# Minibinder substitutions against an excisionase family DNA binding protein

Target, an excisionase family DNA binding protein from Actinomycetes: MAARVDSTNRVITSESDAHVAREVLDELQGPDGVLRVEHAGRVAEPIPPEVGRVLQQVLDVMAHGGTVTISSTPAELTTSSAAAILGISRPTLLKMARADEIPSHQVGTHTRFRAEDVHAERRARRERERAAFAELRSLEDED

Starting minibinder: GLFLEVELEADGKTTVFPFEDKPGNHYAQLLQRLLLEVPSIVPEGSIKSPKLAYKRVQEVITEVLEEMREDAERNQ

Predicted starting complex, target first:
Amino acid sequence: MAARVDSTNRVITSESDAHVAREVLDELQGPDGVLRVEHAGRVAEPIPPEVGRVLQQVLDVMAHGGTVTISSTPAELTTSSAAAILGISRPTLLKMARADEIPSHQVGTHTRFRAEDVHAERRARRERERAAFAELRSLEDED
Amino acid sequence: GLFLEVELEADGKTTVFPFEDKPGNHYAQLLQRLLLEVPSIVPEGSIKSPKLAYKRVQEVITEVLEEMREDAERNQ
Repeated sequence: MAARVDSTNRVITSESDAHVAREVLDELQGPDGVLRVEHAGRVAEPIPPEVGRVLQQVLDVMAHGGTVTISSTPAELTTSSAAAILGISRPTLLKMARADEIPSHQVGTHTRFRAEDVHAERRARRERERAAFAELRSLEDED
Repeated sequence: GLFLEVELEADGKTTVFPFEDKPGNHYAQLLQRLLLEVPSIVPEGSIKSPKLAYKRVQEVITEVLEEMREDAERNQ
């Protein structure tokens, strides 16, 4: 079975995509800056602010030729899935969990991880690597 | 539930937004559908159309808002 659970999706790379994003944002945005949707030919209904703010920021980045990367996973992860996200082995991850270096919990006899905790650890590892490379002055922001 | 992480990169800066679906709150699912469908609304081999993109965005938002309203009604 394909591992679509931990997939990274799409990067904006074309002028056509940027143009579409600009037009969609312009059509959704009301005069007060609140994103709205048409409702059965009636007055446009506001998009929930939590969604609207993020959608606006994403569309703005797309419209200006930036890069958007979307990663989706189940909110609760198996050890295998969590290890893959972190780029480490299952035994290494379980050792970290036993040492309380990353939160974990049990579902029956299975160790599980919250996606939020795993992605936070992934970001912390990237930051440590970035800081180390910055000290060496050779690997800033190339990839 | 679904967990979604959106990374925005512009001018050498990266911003990260985490989202997680919860009972009565399907914002991660909504954002995933919107973000995957807006840039690819027109099938391969077709000319991309802002009008079709806008219409699809409206449809997706409406569907998810209705699902959330129905969930709220079931929970009283």

All structures and binding outcomes described here are predicted by computation, and none comes from an experiment.

## F17→R + L30→S + Q32→E + L35→D

What happens when the starting binder takes F17→R + L30→S + Q32→E + L35→D?

The modelled interaction gets much weaker, so the starting design remains the incumbent. Originally, binder F17 rests against target Q57, Q32 hydrogen-bonds to target S72, and L35 meets target V58 and I70, while L30 has no consistent partner. The variant cannot be placed reliably, so its contacts are unknown. Burying a charged aspartate among nonpolar side chains is a plausible cost, though it is not tested alone.

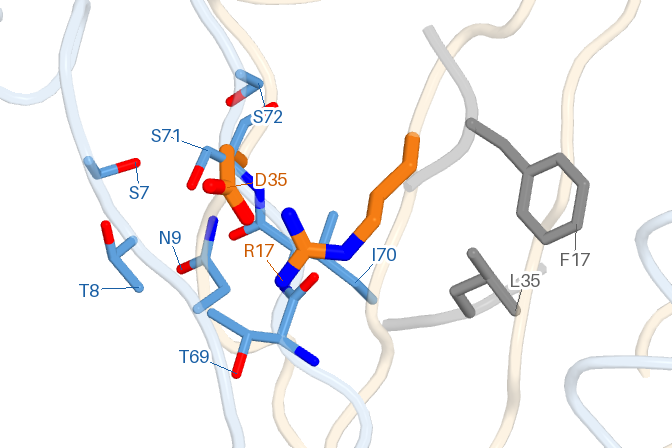
F17→R and L35→D are overlaid on the earlier pose near target N9, I70 and S72, with old side chains gray, new ones orange and target residues blue. Each close-up shows one of several predicted models, with close polar atoms joined by dashes; the discussion ignores those that don't recur across predictions.

## L4→Q + E5→D + Y27→N + Y54→F

How does the binder fare with L4→Q + E5→D + Y27→N + Y54→F?

Predicted binding weakens. In the first strand, binder E5 pairs with the backbone of target S71, lies against target H119 and forms a salt bridge with target R123; the shorter D5 only grazes S71. Binder Q4 trades packing with target I70 and S72 for a hydrogen bond to S72. Binder N27 hydrogen-bonds to target E50, and F54 keeps the tyrosine's partners. The loosened strand seems the likeliest cause.

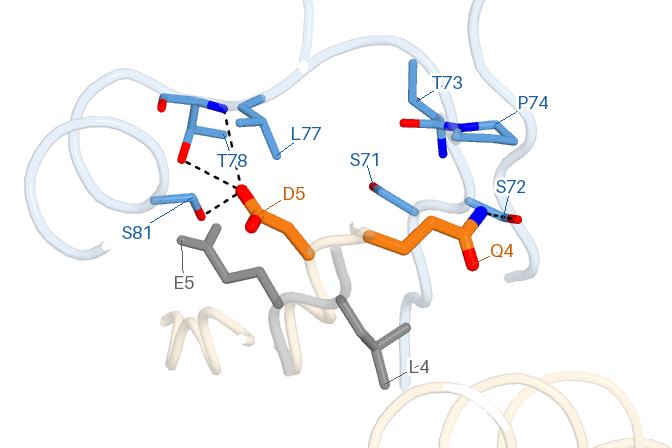
E5→D and L4→Q are shown with target S71, S72, T73 and P74.

## F3→Y

Does adding a hydroxyl through F3→Y matter?

The modelled interaction stays about the same, and the incumbent keeps F3. Either ring sits against target A75, A115, E116 and H119, while the strand backbone bonds to target T73. The hydroxyl finds no new partner.

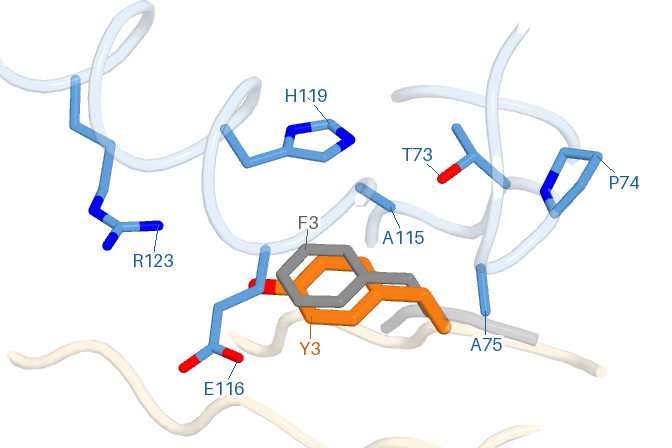
F3→Y appears among target T73, A75, A115, E116 and H119.

## E7→D + L35→T + K48→R

What follows from E7→D + L35→T + K48→R?

This variant has a weaker computed interaction. Binder D7 retains the backbone bond to target T69 but loses the salt bridge to target R126, probably for lack of reach. In the first helix, binder T35 still meets target I70 but no longer V58, and R48 loses the lysine's faint contacts. The bond from binder Q32 to target S72 also disappears. Any of these losses could contribute.

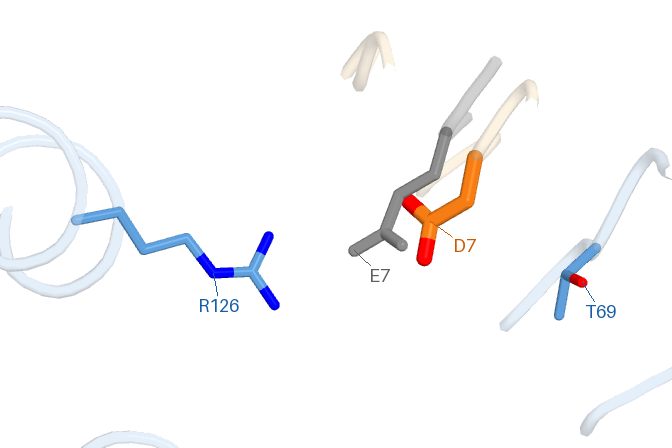
E7→D is drawn beside target T69 and R126.

## K48→F

What does K48→F do at the end of the binder's first helix?

It weakens the modelled interaction. Lysine only brushes target S16 and V20, whereas phenylalanine settles against V20. Elsewhere, salt bridges appear, but binder F19 loses target V54 and binder E20 loses target A75. These mixed changes do not clearly explain the result.

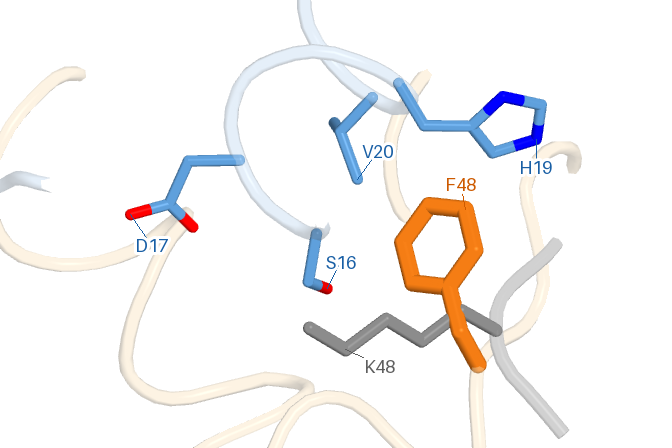
K48→F is shown near target S16, D17, H19 and V20.

## Q32→V + L34→I + V38→M

How do Q32→V + L34→I + V38→M, all in the binder's first helix, turn out?

Together they lower the predicted affinity. Binder I34 keeps the contact with target L55, and M38 reaches target M62 where valine skimmed target L59. Binder V32, however, lacks the amide that hydrogen-bonds to target S72 and has no lasting contact. Losing that polar link may outweigh the added packing.

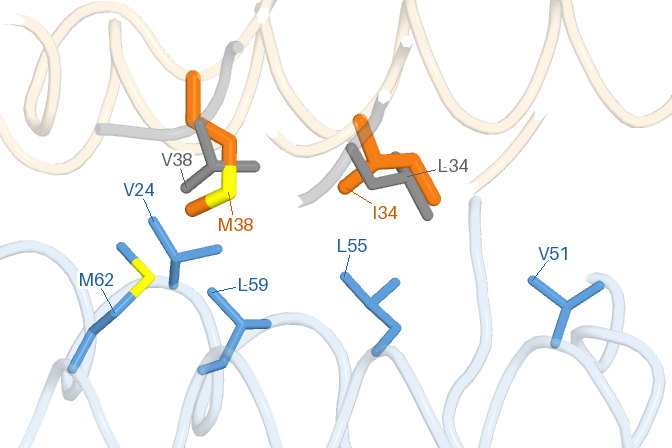
V38→M and L34→I appear with target L55, L59 and M62.

## F17→N

What is the effect of F17→N in the binder's second strand?

The interaction is predicted to get weaker. The ring's packing against target Q57 gives way to a hydrogen bond, and binder E20 loses its contacts, including a salt bridge to target R114. A small polar side chain apparently cannot replace a broad nonpolar surface here.

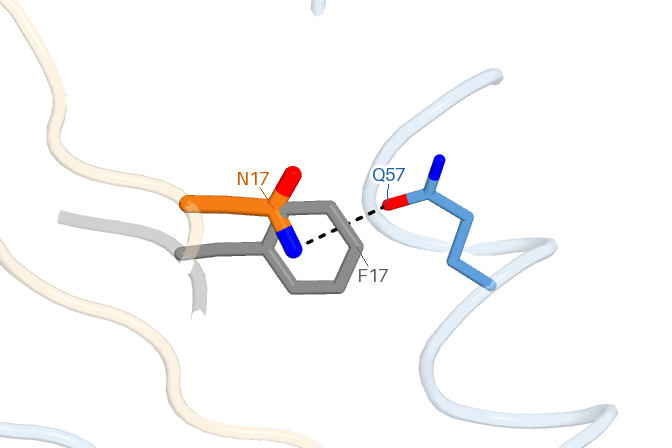
F17→N is drawn next to target Q57.

## L31→M

Where does L31→M, in the first helix, leave the binder?

The modelled interaction gets stronger, and this variant becomes the incumbent. Methionine touches the same target residues as leucine, V51 and V54. Elsewhere, binder L2 gains target V5, and binder V6 takes over from L35 against target I70. The flexible, unbranched side chain may fit this nonpolar patch more comfortably, although its unchanged partners leave the reason uncertain.

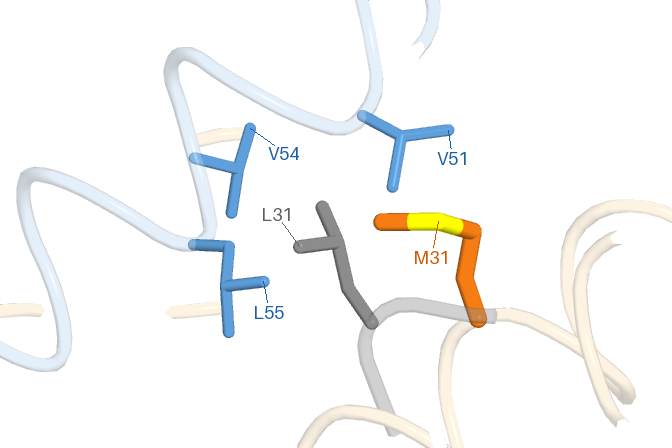
L31→M is shown with target V51, V54 and L55.

## P39→V + P43→K + Y54→F

With M31 in place, what comes of P39→V + P43→K + Y54→F?

Predicted binding strengthens, and all three substitutions are carried forward. Binder V39 keeps the proline's contact with target M62 and adds target V11. Where P43 simply rested on target D17, K43 forms a salt bridge with it and hydrogen-bonds to the backbone of target I12. Binder F54, like the tyrosine, lies against target E27 and L28. The new contacts probably help, as may removing prolines from a helix, but no substitution is isolated.

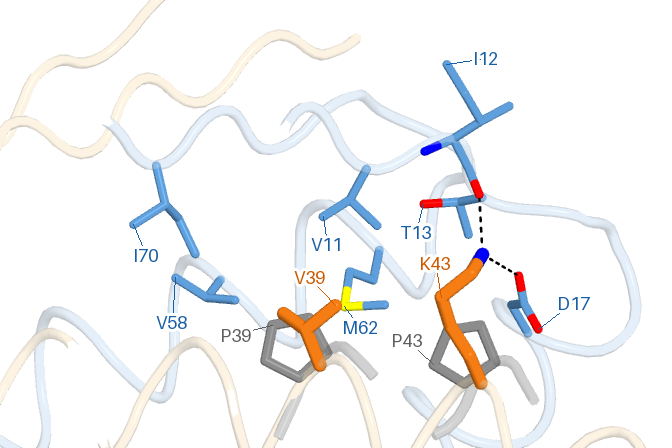
P39→V and P43→K appear with target V11, I12, D17 and M62.

## Y27→F

Does removing a hydroxyl through Y27→F make a difference?

The computed interaction is essentially unchanged, so the incumbent stands. Binder F27 sits more fully against target E50 and V51 than tyrosine does, but other contacts along the first helix slip, including binder L35 with target V54. The changes may offset each other.

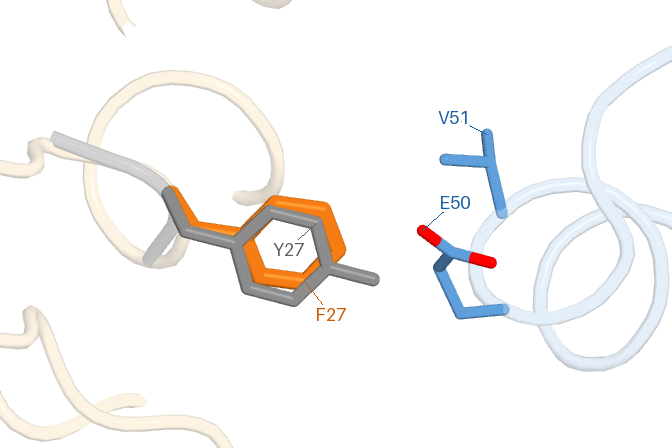
Y27→F is drawn beside target E50 and V51.

## E5→Q + E7→L + R33→Y + L65→H

How does the incumbent respond to E5→Q + E7→L + R33→Y + L65→H?

Its modelled interaction becomes weaker. Binder Q5 and L7 preserve the backbone pairing but, being uncharged, give up the salt bridges to target R122, R123 and R126. In the second helix, H65 retains target P48 while losing target I47 and V51. Binder Y33 makes fuller contact with target M1, apparently too little to compensate for the lost charge pairing and packing.

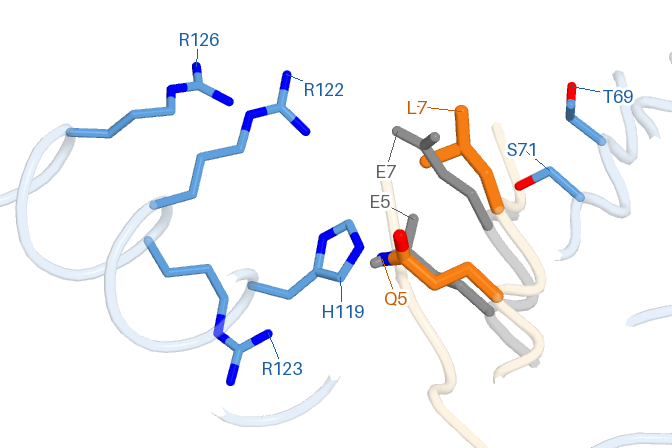
E5→Q and E7→L are shown with target T69, S71, R122, R123 and R126.

## E5→D + L36→I + V38→R + S46→R

What results from E5→D + L36→I + V38→R + S46→R?

Predicted affinity falls sharply. Here binder D5 keeps the backbone bond and salt bridges, losing only target H119. Binder I36 holds target N9 but drops M1 and I70. Neither new arginine finds a stable partner, so the contacts of binder S46 with target S16 and D17 vanish. Binder V38 lay near target L55 and L59, a nonpolar setting likely to disfavor arginine, though the large drop cannot be pinned on one substitution.

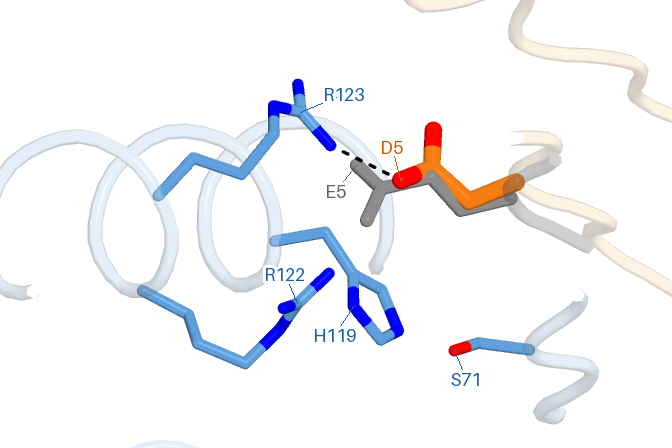
E5→D appears with target S71, H119, R122 and R123.

## Y27→F + S46→A + R56→K

What do Y27→F + S46→A + R56→K amount to?

They leave the modelled interaction about level and are not adopted. Binder F27 again leans on target E50 and V51. Binder A46 stays against target S16 and D17 without the serine's hydrogen bond, and position 56 has no persistent target contact as either arginine or lysine.

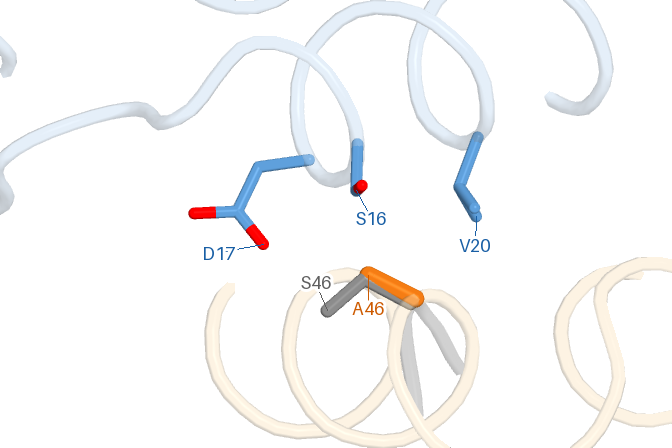
S46→A is drawn near target S16, D17 and V20.

## S46→A

How does S46→A behave on its own?

Predicted binding holds steady, and the incumbent is retained. Alanine preserves the packing with target S16 and D17 but cannot hydrogen-bond to D17 through its side chain. That bond therefore seems to contribute little, perhaps because water can take its place.

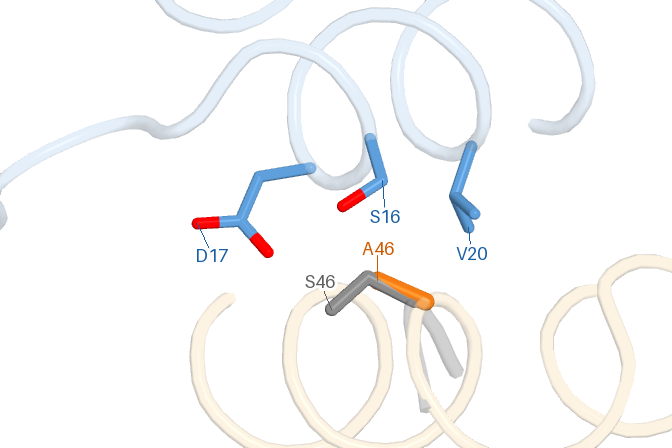
Target S16, D17 and V20 are shown around S46→A.

## P18→T + Y27→F + S46→K + T62→N

What happens with P18→T + Y27→F + S46→K + T62→N?

A stronger modelled interaction makes this variant the incumbent. In the second helix, binder N62 hydrogen-bonds to the backbone of target E38 and rests against target H39, a loop that threonine only skimmed. Binder F27 engages target E50 and V51, T18 just reaches target R123, and K46 has looser contact than serine with target S16 and D17. Since Y27→F alone makes little difference, N62 is a reasonable candidate for the gain, but it is not tested separately.

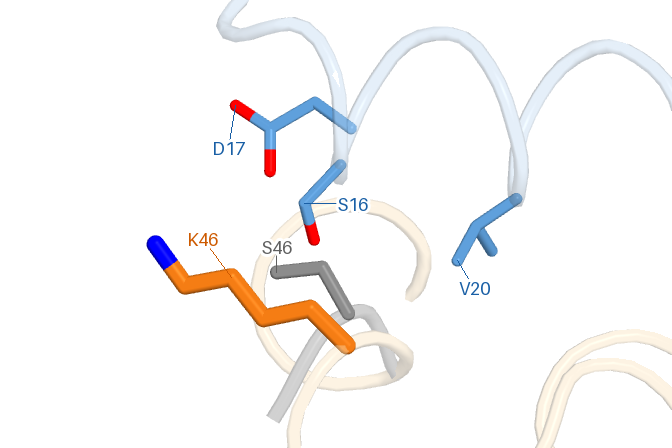
S46→K appears beside target S16, D17 and V20.

## V16→Y + F17→M + Q58→I

How does V16→Y + F17→M + Q58→I compare with this incumbent?

The computed interaction is similar, and the substitutions are left behind. Binder Y16 keeps target R123, and M17 covers target V54 and Q57 as phenylalanine does, suggesting that a ring is not essential. Binder I58 loses the glutamine's packing and its hydrogen bond to the backbone of target E38. New packing elsewhere, such as binder F54 with target V24, may compensate.

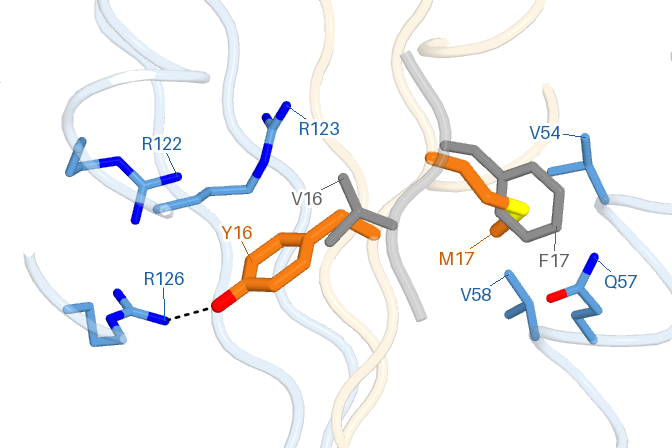
F17→M and V16→Y are shown with target V54, Q57 and R123.

## V6→P + F17→W + K46→R

What is the outcome of V6→P + F17→W + K46→R?

The modelled interaction weakens, and the binder shifts position. Binder W17, whose predecessor lay against target V54 and Q57, now bonds to the backbone of target T69 and S71, formerly partners of the first strand. Binder G1 and F3 lose their backbone bonds, P6 only grazes target Q57, and R46 loses the lysine's slight contacts. Proline lacks a backbone NH and suits strands poorly, so it may drive the rearrangement, though the bulky tryptophan could too.

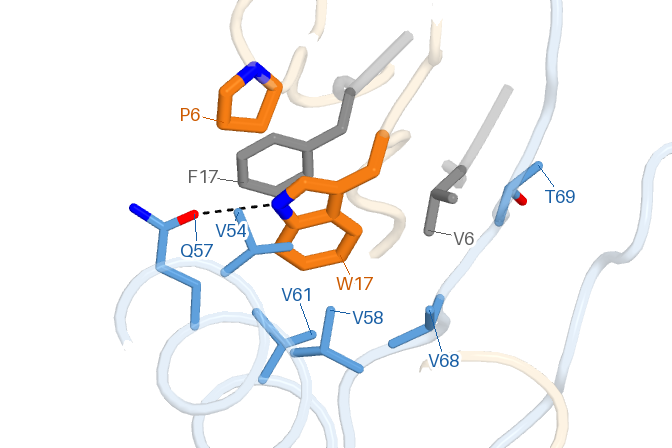
F17→W and V6→P appear near target Q57, V58, V61, V68 and T69, with the old binder overlaid on the new pose.

## E5→G + L8→K + F17→Y

What do the strand substitutions E5→G + L8→K + F17→Y bring?

Binding is expected to be weaker. Binder G5 keeps its backbone bond but has no side chain for target H119, R122 or R123. Binder K8 gains a hydrogen bond to target Q57 while losing the leucine's contacts with target V58 and V68. Y17 retains the phenylalanine's partners, so binder positions 5 and 8 are the likelier causes.

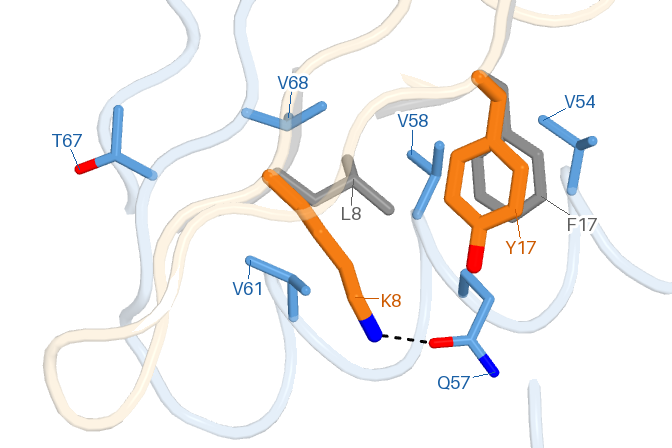
L8→K and F17→Y are drawn with target V54, Q57, V58, V61 and V68.

## I61→K

How does I61→K, in the binder's second helix, play out?

The modelled interaction gets weaker, so I61 stays. Isoleucine nestles among target L28, V37, I47 and L55. Lysine keeps only L55 of these and hydrogen-bonds to the backbone of target R36, while binder Q58 loses its hold on target V37 and E38. The new bond seems a poor exchange for a filled hydrophobic pocket.

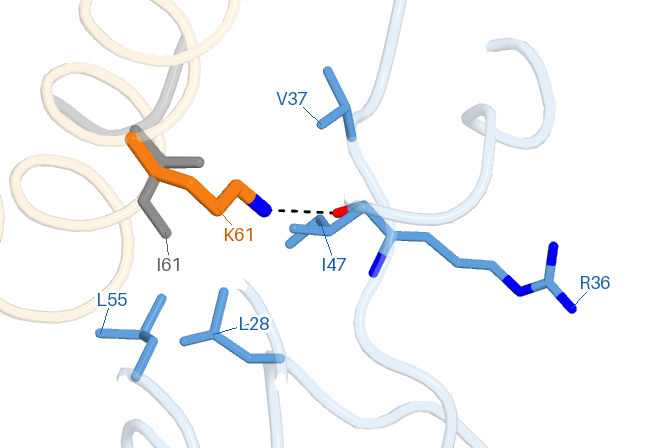
I61→K is shown among target L28, R36, V37, I47 and L55.

## The final design and what the target wants

The best design overall combines L31→M + P39→V + P43→K + Y54→F + P18→T + Y27→F + S46→K + T62→N. Its predicted interaction is far stronger than that of the starting design, and its interface is modelled with confidence.

Final sequence: GLFLEVELEADGKTTVFTFEDKPGNHFAQLMQRLLLEVVSIVKEGKIKSPKLAFKRVQEVINEVLEEMREDAERNQ

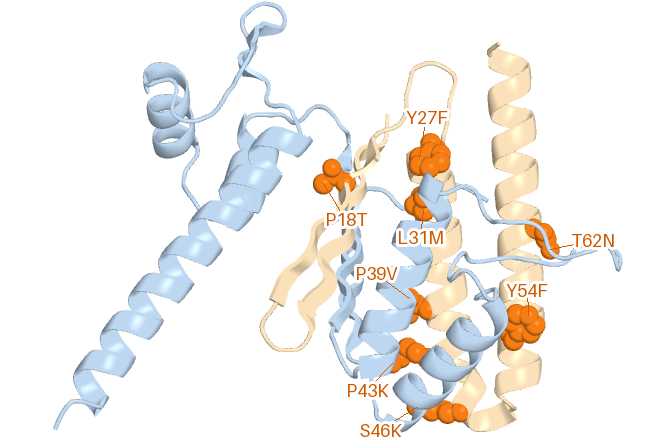
The final complex shows the target in pale blue and the binder in pale orange, with side chains that differ from the start as orange spheres.

The predictions favor an intact first strand, with the backbones of binder F3, E5, E7 and E9 paired to target T73, S71, T69 and T67. An aromatic ring suits binder position 3, and glutamates at 5 and 7 reach target R122, R123 and R126. Every variant that shortens or neutralizes either glutamate fares worse, though always alongside other substitutions.

They also favor nonpolar side chains facing the target's hydrophobic surface: leucine at binder positions 8 and 35, phenylalanine or possibly methionine at 17, methionine at 31, valine at 39 and isoleucine at 61. Single substitutions support F17, M31 and I61 most directly. Polar side chains appear useful where they have specific partners, as binder Q32 has in target S72, binder K43 in target D17, and binder N62 in the backbone of target E38.

The modelled outcomes argue against charge at binder positions 8, 35, 38 and 61, asparagine at 17, phenylalanine at 48 and proline within the first strand. Of these, only the cautions at 17, 48 and 61 rest on isolated substitutions; the others are inferred from combinations.